Nanobody mutations at the interface with a DUF1187 domain-containing protein

Target, a DUF1187 domain-containing protein or one domain of it: MGTMKMAKKYQITAEVKKGDQEWASVALNRDSPMTEESLAKSFATVKKGFGNSKIDVQVRNFECVKV

Starting binder, a 126-residue nanobody: DVQLVESGGGLVQAGGSLRLSCAASGFIHDFPNDYWGRQAPGKGREWVSGINRILGLMAYASSVKGRFTISRDNAKNTLYLQMNNLKPEDTALYYCVKANTDWILFIQPLDGSDYWGQGTQVTVSS

Modelled complex:
Amino acid sequence: MGTMKMAKKYQITAEVKKGDQEWASVALNRDSPMTEESLAKSFATVKKGFGNSKIDVQVRNFECVKV
Amino acid sequence: DVQLVESGGGLVQAGGSLRLSCAASGFIHDFPNDYWGRQAPGKGREWVSGINRILGLMAYASSVKGRFTISRDNAKNTLYLQMNNLKPEDTALYYCVKANTDWILFIQPLDGSDYWGQGTQVTVSS
């Protein structure tokens, strides 16, 4: 079976460092653009049930490209 | 009552390819984040790649970027890892994880509240 493909308008790529972890490459496709700040915020929360704790998140090489 | 079964491992020469599968059975709460982890002797557990099926978000450890591709067949409730250009340092027990979280939180760490498979061995000979 082929992948379920939806025509997405934007491709976002970046490298993300969450807390003391090593840098990881991330990619996502969306129907709307996304800012570097929004991407960082999406990774900053800890697992559900940890209350209001936040994790420091760094982003680099952020790109948001219309496709 | 969720069971995860990995398959597709084996012995392969360096430069080769393998495709791992992780079939899930049973129903749990909406767990949109899936990960592959691996464990080599003496190295502890290492996060490899993750996917959030709702947002289509994919992430890769730097050591596997460009060589490994994560994907998911939602209809079959099956997670895949396509591994190309395999290297001896990729030798490990590979296991899949369903994360107990409502967030896009798939880089790491793997914690004790997640569901885990038993793993499939990948051995890359030089």
């Amino acid at each position: 079976m082929g992948t379920m493909k939806m025509a997405k308008k934007y491709q976002i790529t970046a490298e993300v460092k969450k807390g003391d972890q090593e840098w990881a490459s991330v990619a996502l496709n969306r129907d709307s653009p996304m800012t570097e700040e929004s991407l960082a915020k999406s990774f900053a929360t800890v697992k559900k049930g940890f209350g209001n704790s936040k994790i420091d998140v760094q982003v680099r090489n952020f790109e948001c490209v219309k496709v | 009552d969720v069971q995860l079964v990995e398959s597709g491992g084996g012995l392969v020469q360096a430069g080769g390819s393998l495709r791992l599968s992780c079939a899930a059975s049973g129903f749990i709460h909406d767990f949109p984040n899936d990960y592959w982890g691996r464990q080599a002797p003496g190295k502890g557990r290492e996060w490899v790649s993750g996917i959030n099926r709702i947002l289509g978000l994919m992430a890769y450890a730097s050591s596997v970027k460009g060589r490994f591709t994560i994907s998911r067949d939602n209809a079959k409730n099956t997670l895949y890892l396509q591994m190309n250009n395999l290297k001896p340092e990729d030798t490990a027990l590979y296991y899949c994880v369903k994360a107990n979280t409502d967030w896009i939180l798939f880089i790491q760490p793997l914690d004790g509240s997640d569901y885990w498979g038993q793993g499939t061995q990948v051995t890359v000979s030089s």

Residues are numbered sequentially along each chain, not by an antibody scheme. The site comprised a target strand (A24 to N29), a helix bearing F43, and nearby K18, Q21 and K48. Binder M58 and Y60 made backbone hydrogen bonds with target A27 and S25, while binder W47, A59 and K65 lay against the same strand. Target F43 was contacted by L57 of CDR2 and by F106 and I107 of CDR3.

All structures and binding changes described here were predicted by computation, and none was observed experimentally. Each mutant was built on, and compared with, the best design up to that point, called the template.

L57->T + F106->L was disfavored by the calculation. Binder L57 had rested on target L28 and F43, and F106 on F43. The mutant could not be placed reliably, so its contacts were unknown. The short, polar threonine may have covered this hydrophobic patch poorly, although neither mutation was tested alone.

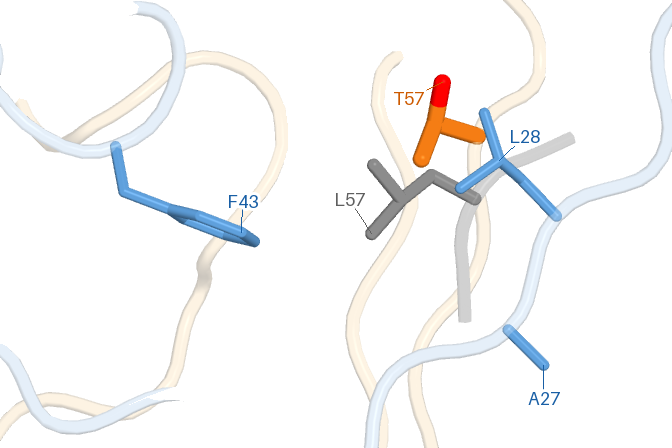
L57->T beside target A27, L28 and F43, with the old side chain gray, the new one orange and target residues blue. Throughout, dashed lines are the polar contacts of just the one model drawn; a bond that most other predictions lack is treated as absent in the text.

For A59->S + D102->I + D111->E, the predicted effect was negative, and the binding position was uncertain. A59 had packed against target V26, D102 had formed a salt bridge with target K48, and D111 had no regular partner. Isoleucine cannot form that bridge and serine adds polarity beside a valine, so either might have contributed.

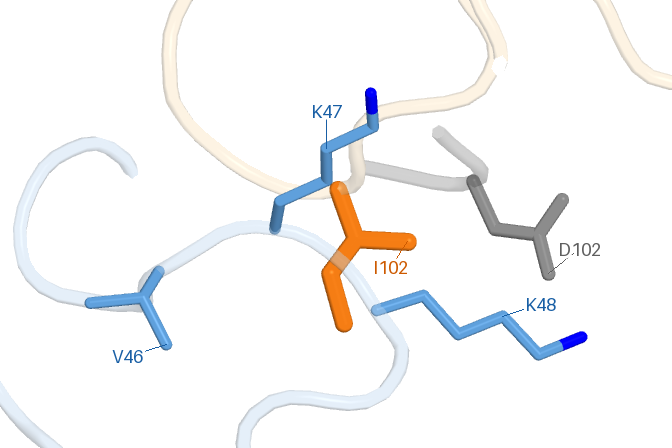
D102->I near target V46, K47 and K48, with the mutant laid onto the template's pose.

L55->Y + W103->V came out level in the prediction. Position 55 traded a glancing contact with target N29 for one with L28. Valine hardly reached target T45, where the tryptophan had packed, while binder I107 gained packing and a backbone hydrogen bond with target Q21. The large ring at 103 appeared dispensable here.

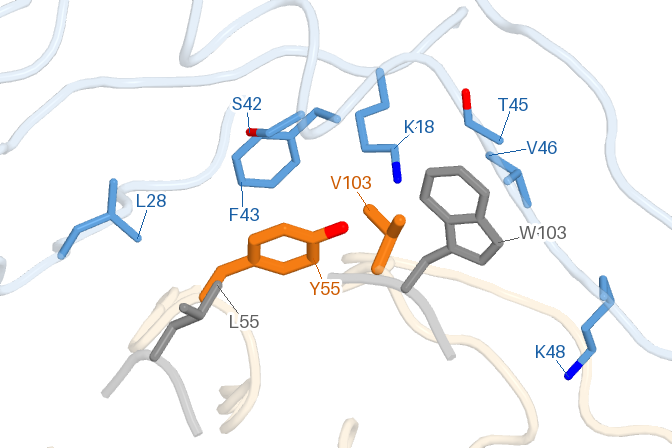
W103->V and L55->Y with target K18, L28, S42, F43, T45, V46 and K48.

L55->F + T101->D + P109->A was computed to be neutral. Like tyrosine, phenylalanine at 55 only grazed target L28. Positions 101 and 109 lost faint contacts with target K47 and Q21, suggesting that all three sat at the margin of the interface.

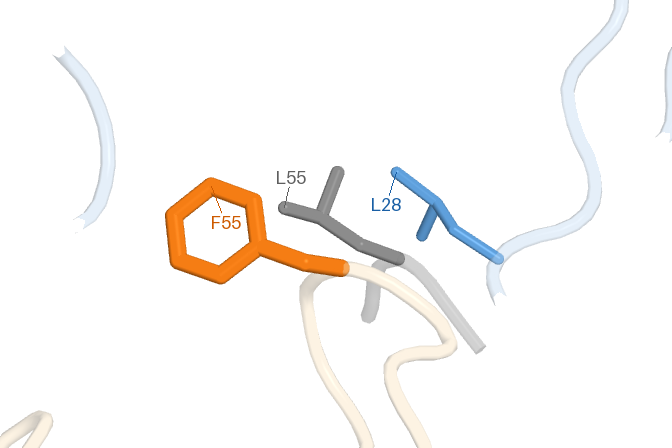
L55->F next to target L28.

The calculation was indifferent to N100->R + I107->N. Arginine lost the light touch of N100 on target K47. At 107, packing on target F43 gave way to packing and a backbone hydrogen bond with Q21, so polar contact may have made up for lost hydrophobic contact.

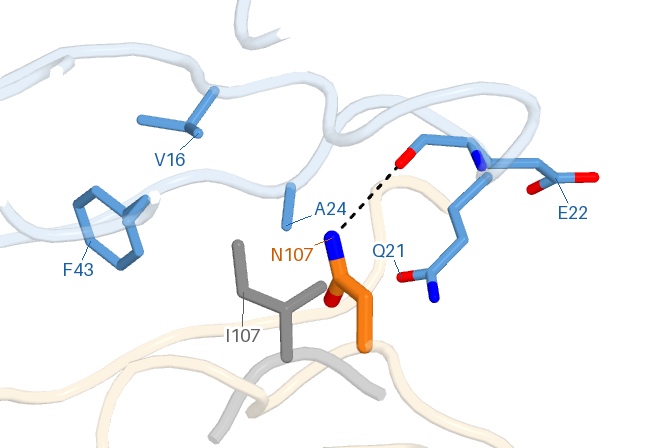
I107->N among target V16, Q21, E22, A24 and F43.

F106->W + Q108->Y left the prediction about unchanged. Tryptophan kept target F43 and reached K18, and binder I104 also settled on F43. However, position 108 lost its backbone hydrogen bond to target Q21, and binder K65 its hydrogen bond to target S25. The gains and losses may have cancelled.

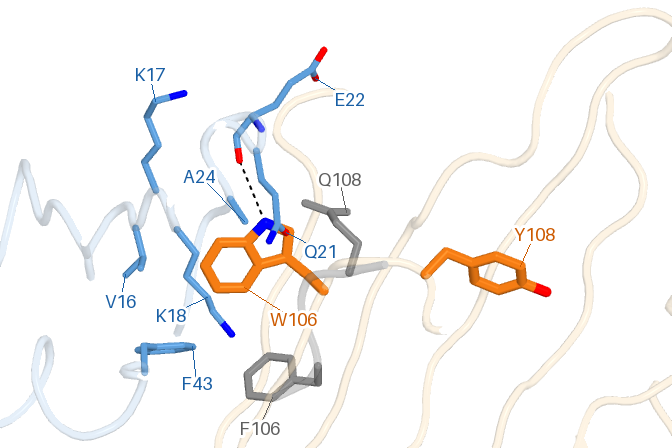
F106->W and Q108->Y with target V16, K17, K18, Q21, E22, A24 and F43, the old binder laid onto the new pose.

G56->L + L57->W came out behind in the prediction, with no dependable model of the complex. G56 had skimmed target A27 and L28, and L57 had packed on L28 and F43. Two larger side chains may have crowded CDR2 where it met the target strand.

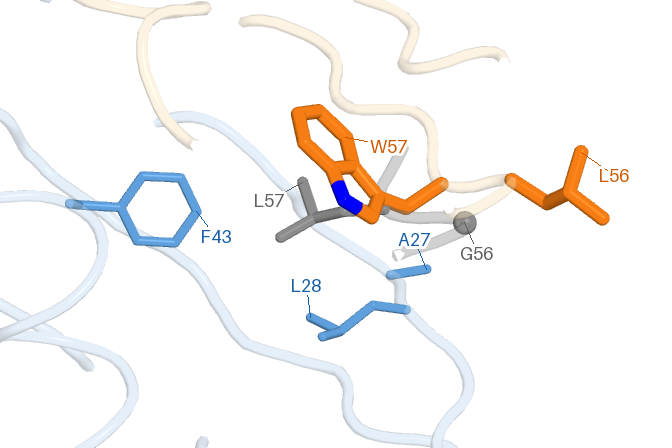
L57->W and G56->L beside target A27, L28 and F43.

G56->D + I107->L was favored by the calculation and became the template. Where glycine had only brushed the strand, aspartate hydrogen-bonded to target N29, whose amide is a suitable polar partner. L107 kept target F43 and added packing on A24 and a backbone hydrogen bond to Q21. Both positions gained contacts, so the credit could not be divided.

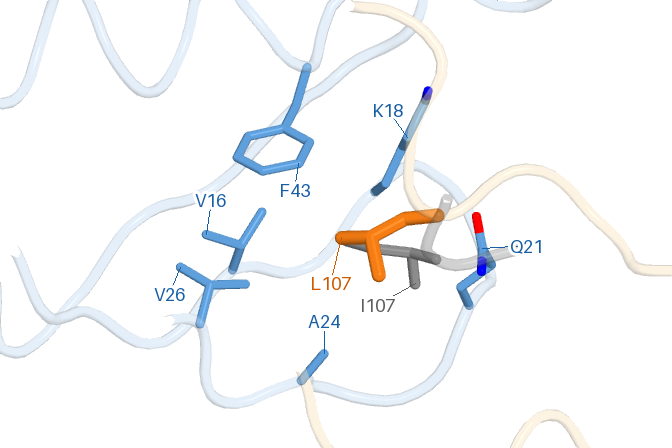
I107->L among target V16, K18, Q21, A24, V26 and F43.

The predicted effect of M58->I + A59->E + I104->E was strongly negative, and no reliable pose emerged. M58 had paired backbones with target A27, A59 had packed on V26, and I104 had lightly touched K18, S42, F43 and T45. A charged glutamate against V26, or a branched side chain at 58, could have disturbed the strand pairing.

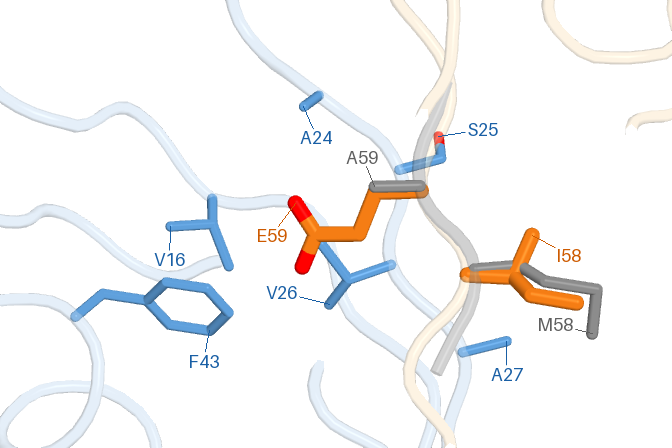
A59->E and M58->I with target V16, A24, S25, V26, A27 and F43, the mutant laid onto the template's pose.

I104->D + F106->V was computed to be favorable, and both mutations were kept. Neither new residue held a lasting target contact, although I104 had grazed the helix and F106 had packed on target F43. Binder D56, however, gained a backbone-to-backbone hydrogen bond with target N29. A less bulky CDR3 may have let CDR2 seat better, but the local contacts did not explain the gain.

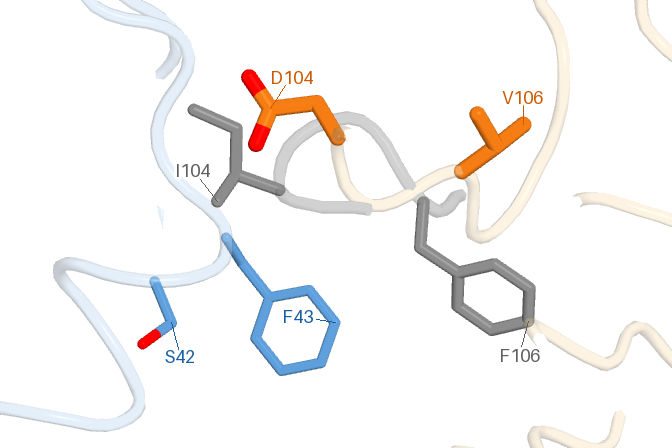
I104->D and F106->V near target S42 and F43.

D56->T + L57->V + Q108->L was strongly disfavored by the calculation. Threonine kept the backbone bond to target N29 but no longer packed on it. Valine held target L28 and lost F43, and position 108 lost a faint contact with Q21. Valine was probably too short to span both hydrophobic residues, though the other mutations may have added to the cost.

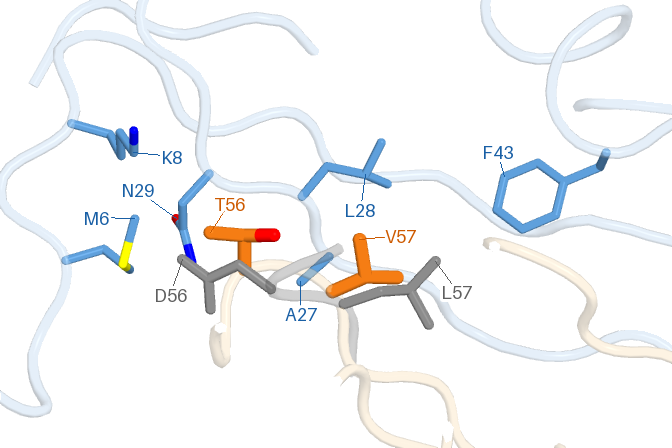
D56->T and L57->V with target M6, K8, A27, L28, N29 and F43.

L55->D + L110->N was computed to be unfavorable. Position 55 lost its slight contact with target N29, the previously unengaged position 110 just reached target K48, and binder L105 packed on target V46. These small shifts offered no clear explanation.

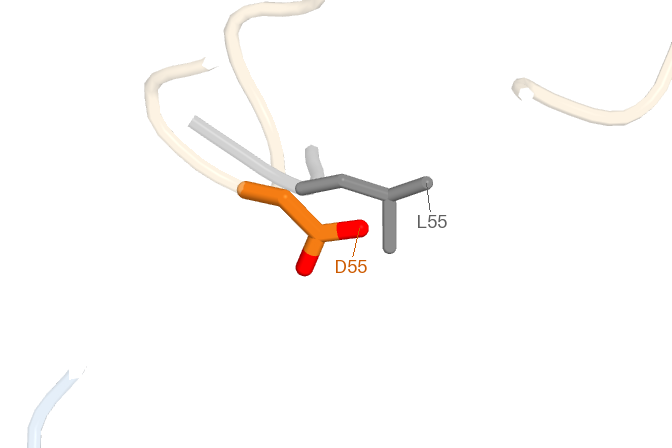
L55->D, with no target residue close enough to be drawn.

For L57->I + L107->M, the predicted effect was negative. Both leucines had packed on target F43, and neither replacement did. I57 retained target L28, while M107 lay on A24 with a backbone hydrogen bond to Q21. Isoleucine lost the same contact as valine had, suggesting that position 57 needed the shape of leucine as well as its hydrophobicity.

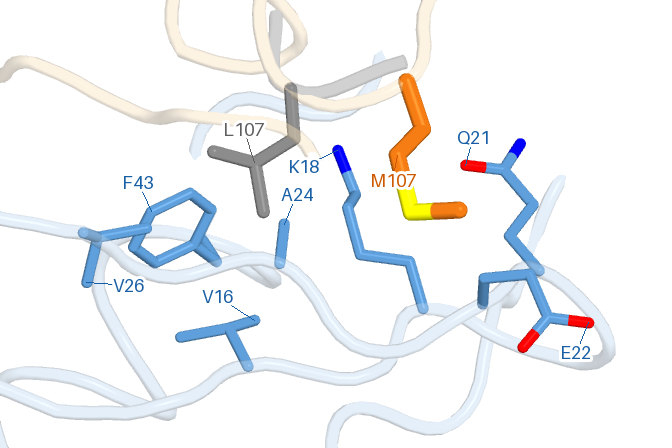
L107->M among target V16, K18, Q21, E22, A24, V26 and F43.

I54->D + L55->G + Q108->N came out ahead in the prediction and replaced the template. Position 54 stayed out of contact, and position 55 gave up its light touch on target N29. The shorter amide at 108 hydrogen-bonded to target Q21, which glutamine had only grazed in the preceding template. That bond may have helped, as may glycine's flexibility in CDR2.

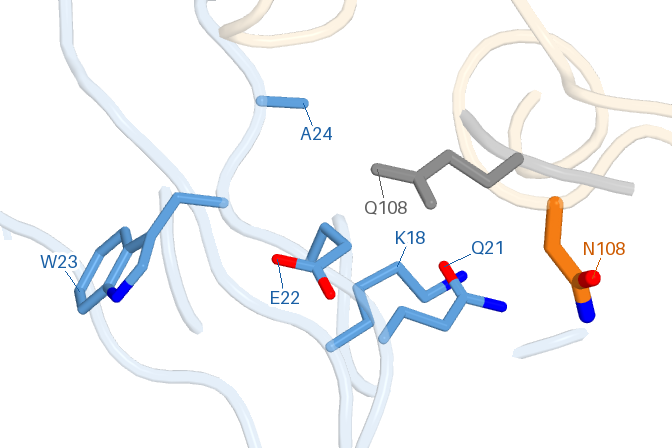
Q108->N near target K18, Q21, E22, W23 and A24.

D104->N + L107->N was computed to make little difference, and the template stayed. By then D104 formed a salt bridge with target K18; asparagine instead hydrogen-bonded to K18 and packed on F43. Position 107 left target V16, K18 and F43 to pack on Q21 and hydrogen-bond to the E22 backbone. Binder V106 moved onto target V16 and K18, and M58 onto A27, which may have compensated.

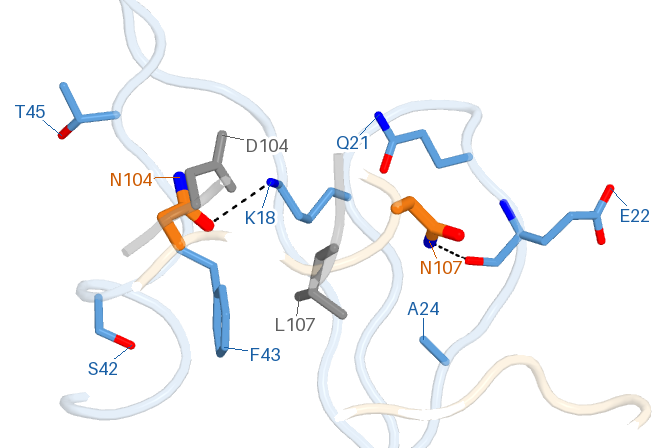
L107->N and D104->N with target K18, Q21, E22, A24, S42, F43 and T45.

The predicted effect of T101->S + W103->D was positive, and both were carried forward. Position 101 had no regular contact before or after. W103 had packed on target S42 and F43, whereas D103 made a backbone hydrogen bond to K18, and binder L105 moved onto F43. Since valine at 103 had been neutral in an earlier mutant, smaller size alone seemed an incomplete explanation; an acidic residue may have suited this lysine-rich surface.

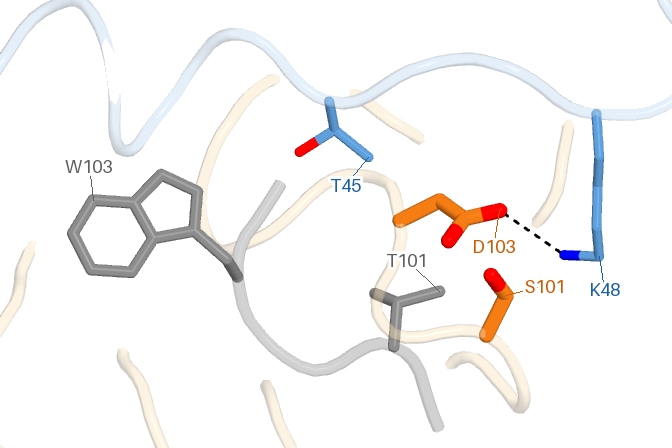
W103->D and T101->S with target T45 and K48, the old binder laid onto the new pose.

D56->I + M58->F came out far behind in the prediction and could not be positioned with confidence. D56 had packed on target N29 and paired with its backbone, and M58 had paired with A27. Although side chains do not make those hydrogen bonds, bulky replacements could have kept the two backbones apart.

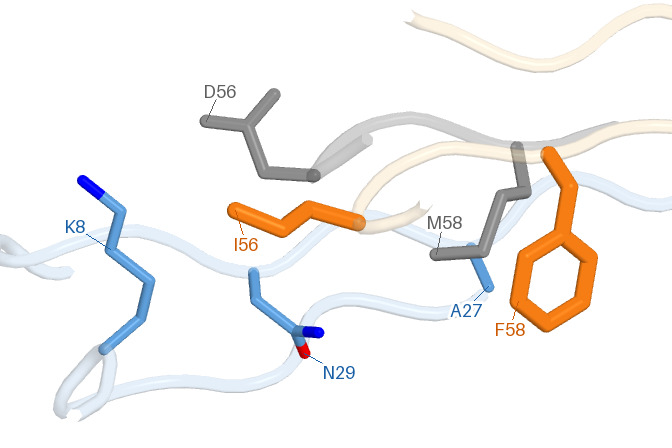
D56->I and M58->F beside target K8, A27 and N29.

The best design overall, computed to be far more favorable than the start and with a confidently modelled interface, was the template left by T101->S + W103->D: DVQLVESGGGLVQAGGSLRLSCAASGFIHDFPNDYWGRQAPGKGREWVSGINRDGDLMAYASSVKGRFTISRDNAKNTLYLQMNNLKPEDTALYYCVKANSDDDLVLNPLDGSDYWGQGTQVTVSS

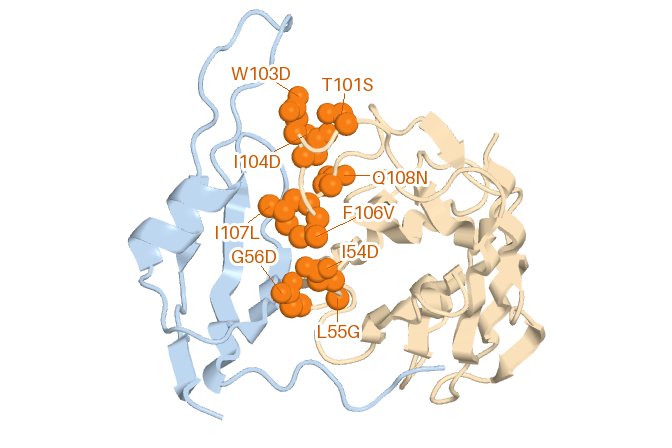
The final complex, with the target pale blue, the binder pale orange and side chains that differ from the start shown as orange spheres.

The predictions favored a binder that paired with the target strand, through the backbones of binder D56, M58 and Y60 against target N29, A27 and S25. Framework W47 packed on target A24, and K65 packed on S25 and formed a salt bridge with E15. The preferred side chains along this stretch were aspartate at 56, leucine at 57 to span target L28 and F43, methionine at 58 and a small alanine at 59. Every mutant that altered 57, 58 or 59, or put leucine, isoleucine or threonine at 56, fell behind, though each also carried other mutations.

In CDR3, the predictions favored leucines at 105 and 107 against target F43, with small polar residues at 103, 104 and 108 for the surface around target K18 and Q21. Asparagine was tolerated at 104 and 107, and large aromatic rings at 55, 103 and 106 were unnecessary. The changes to avoid were those that added bulk or misplaced charge along the paired strand, or that took position 57 off target F43.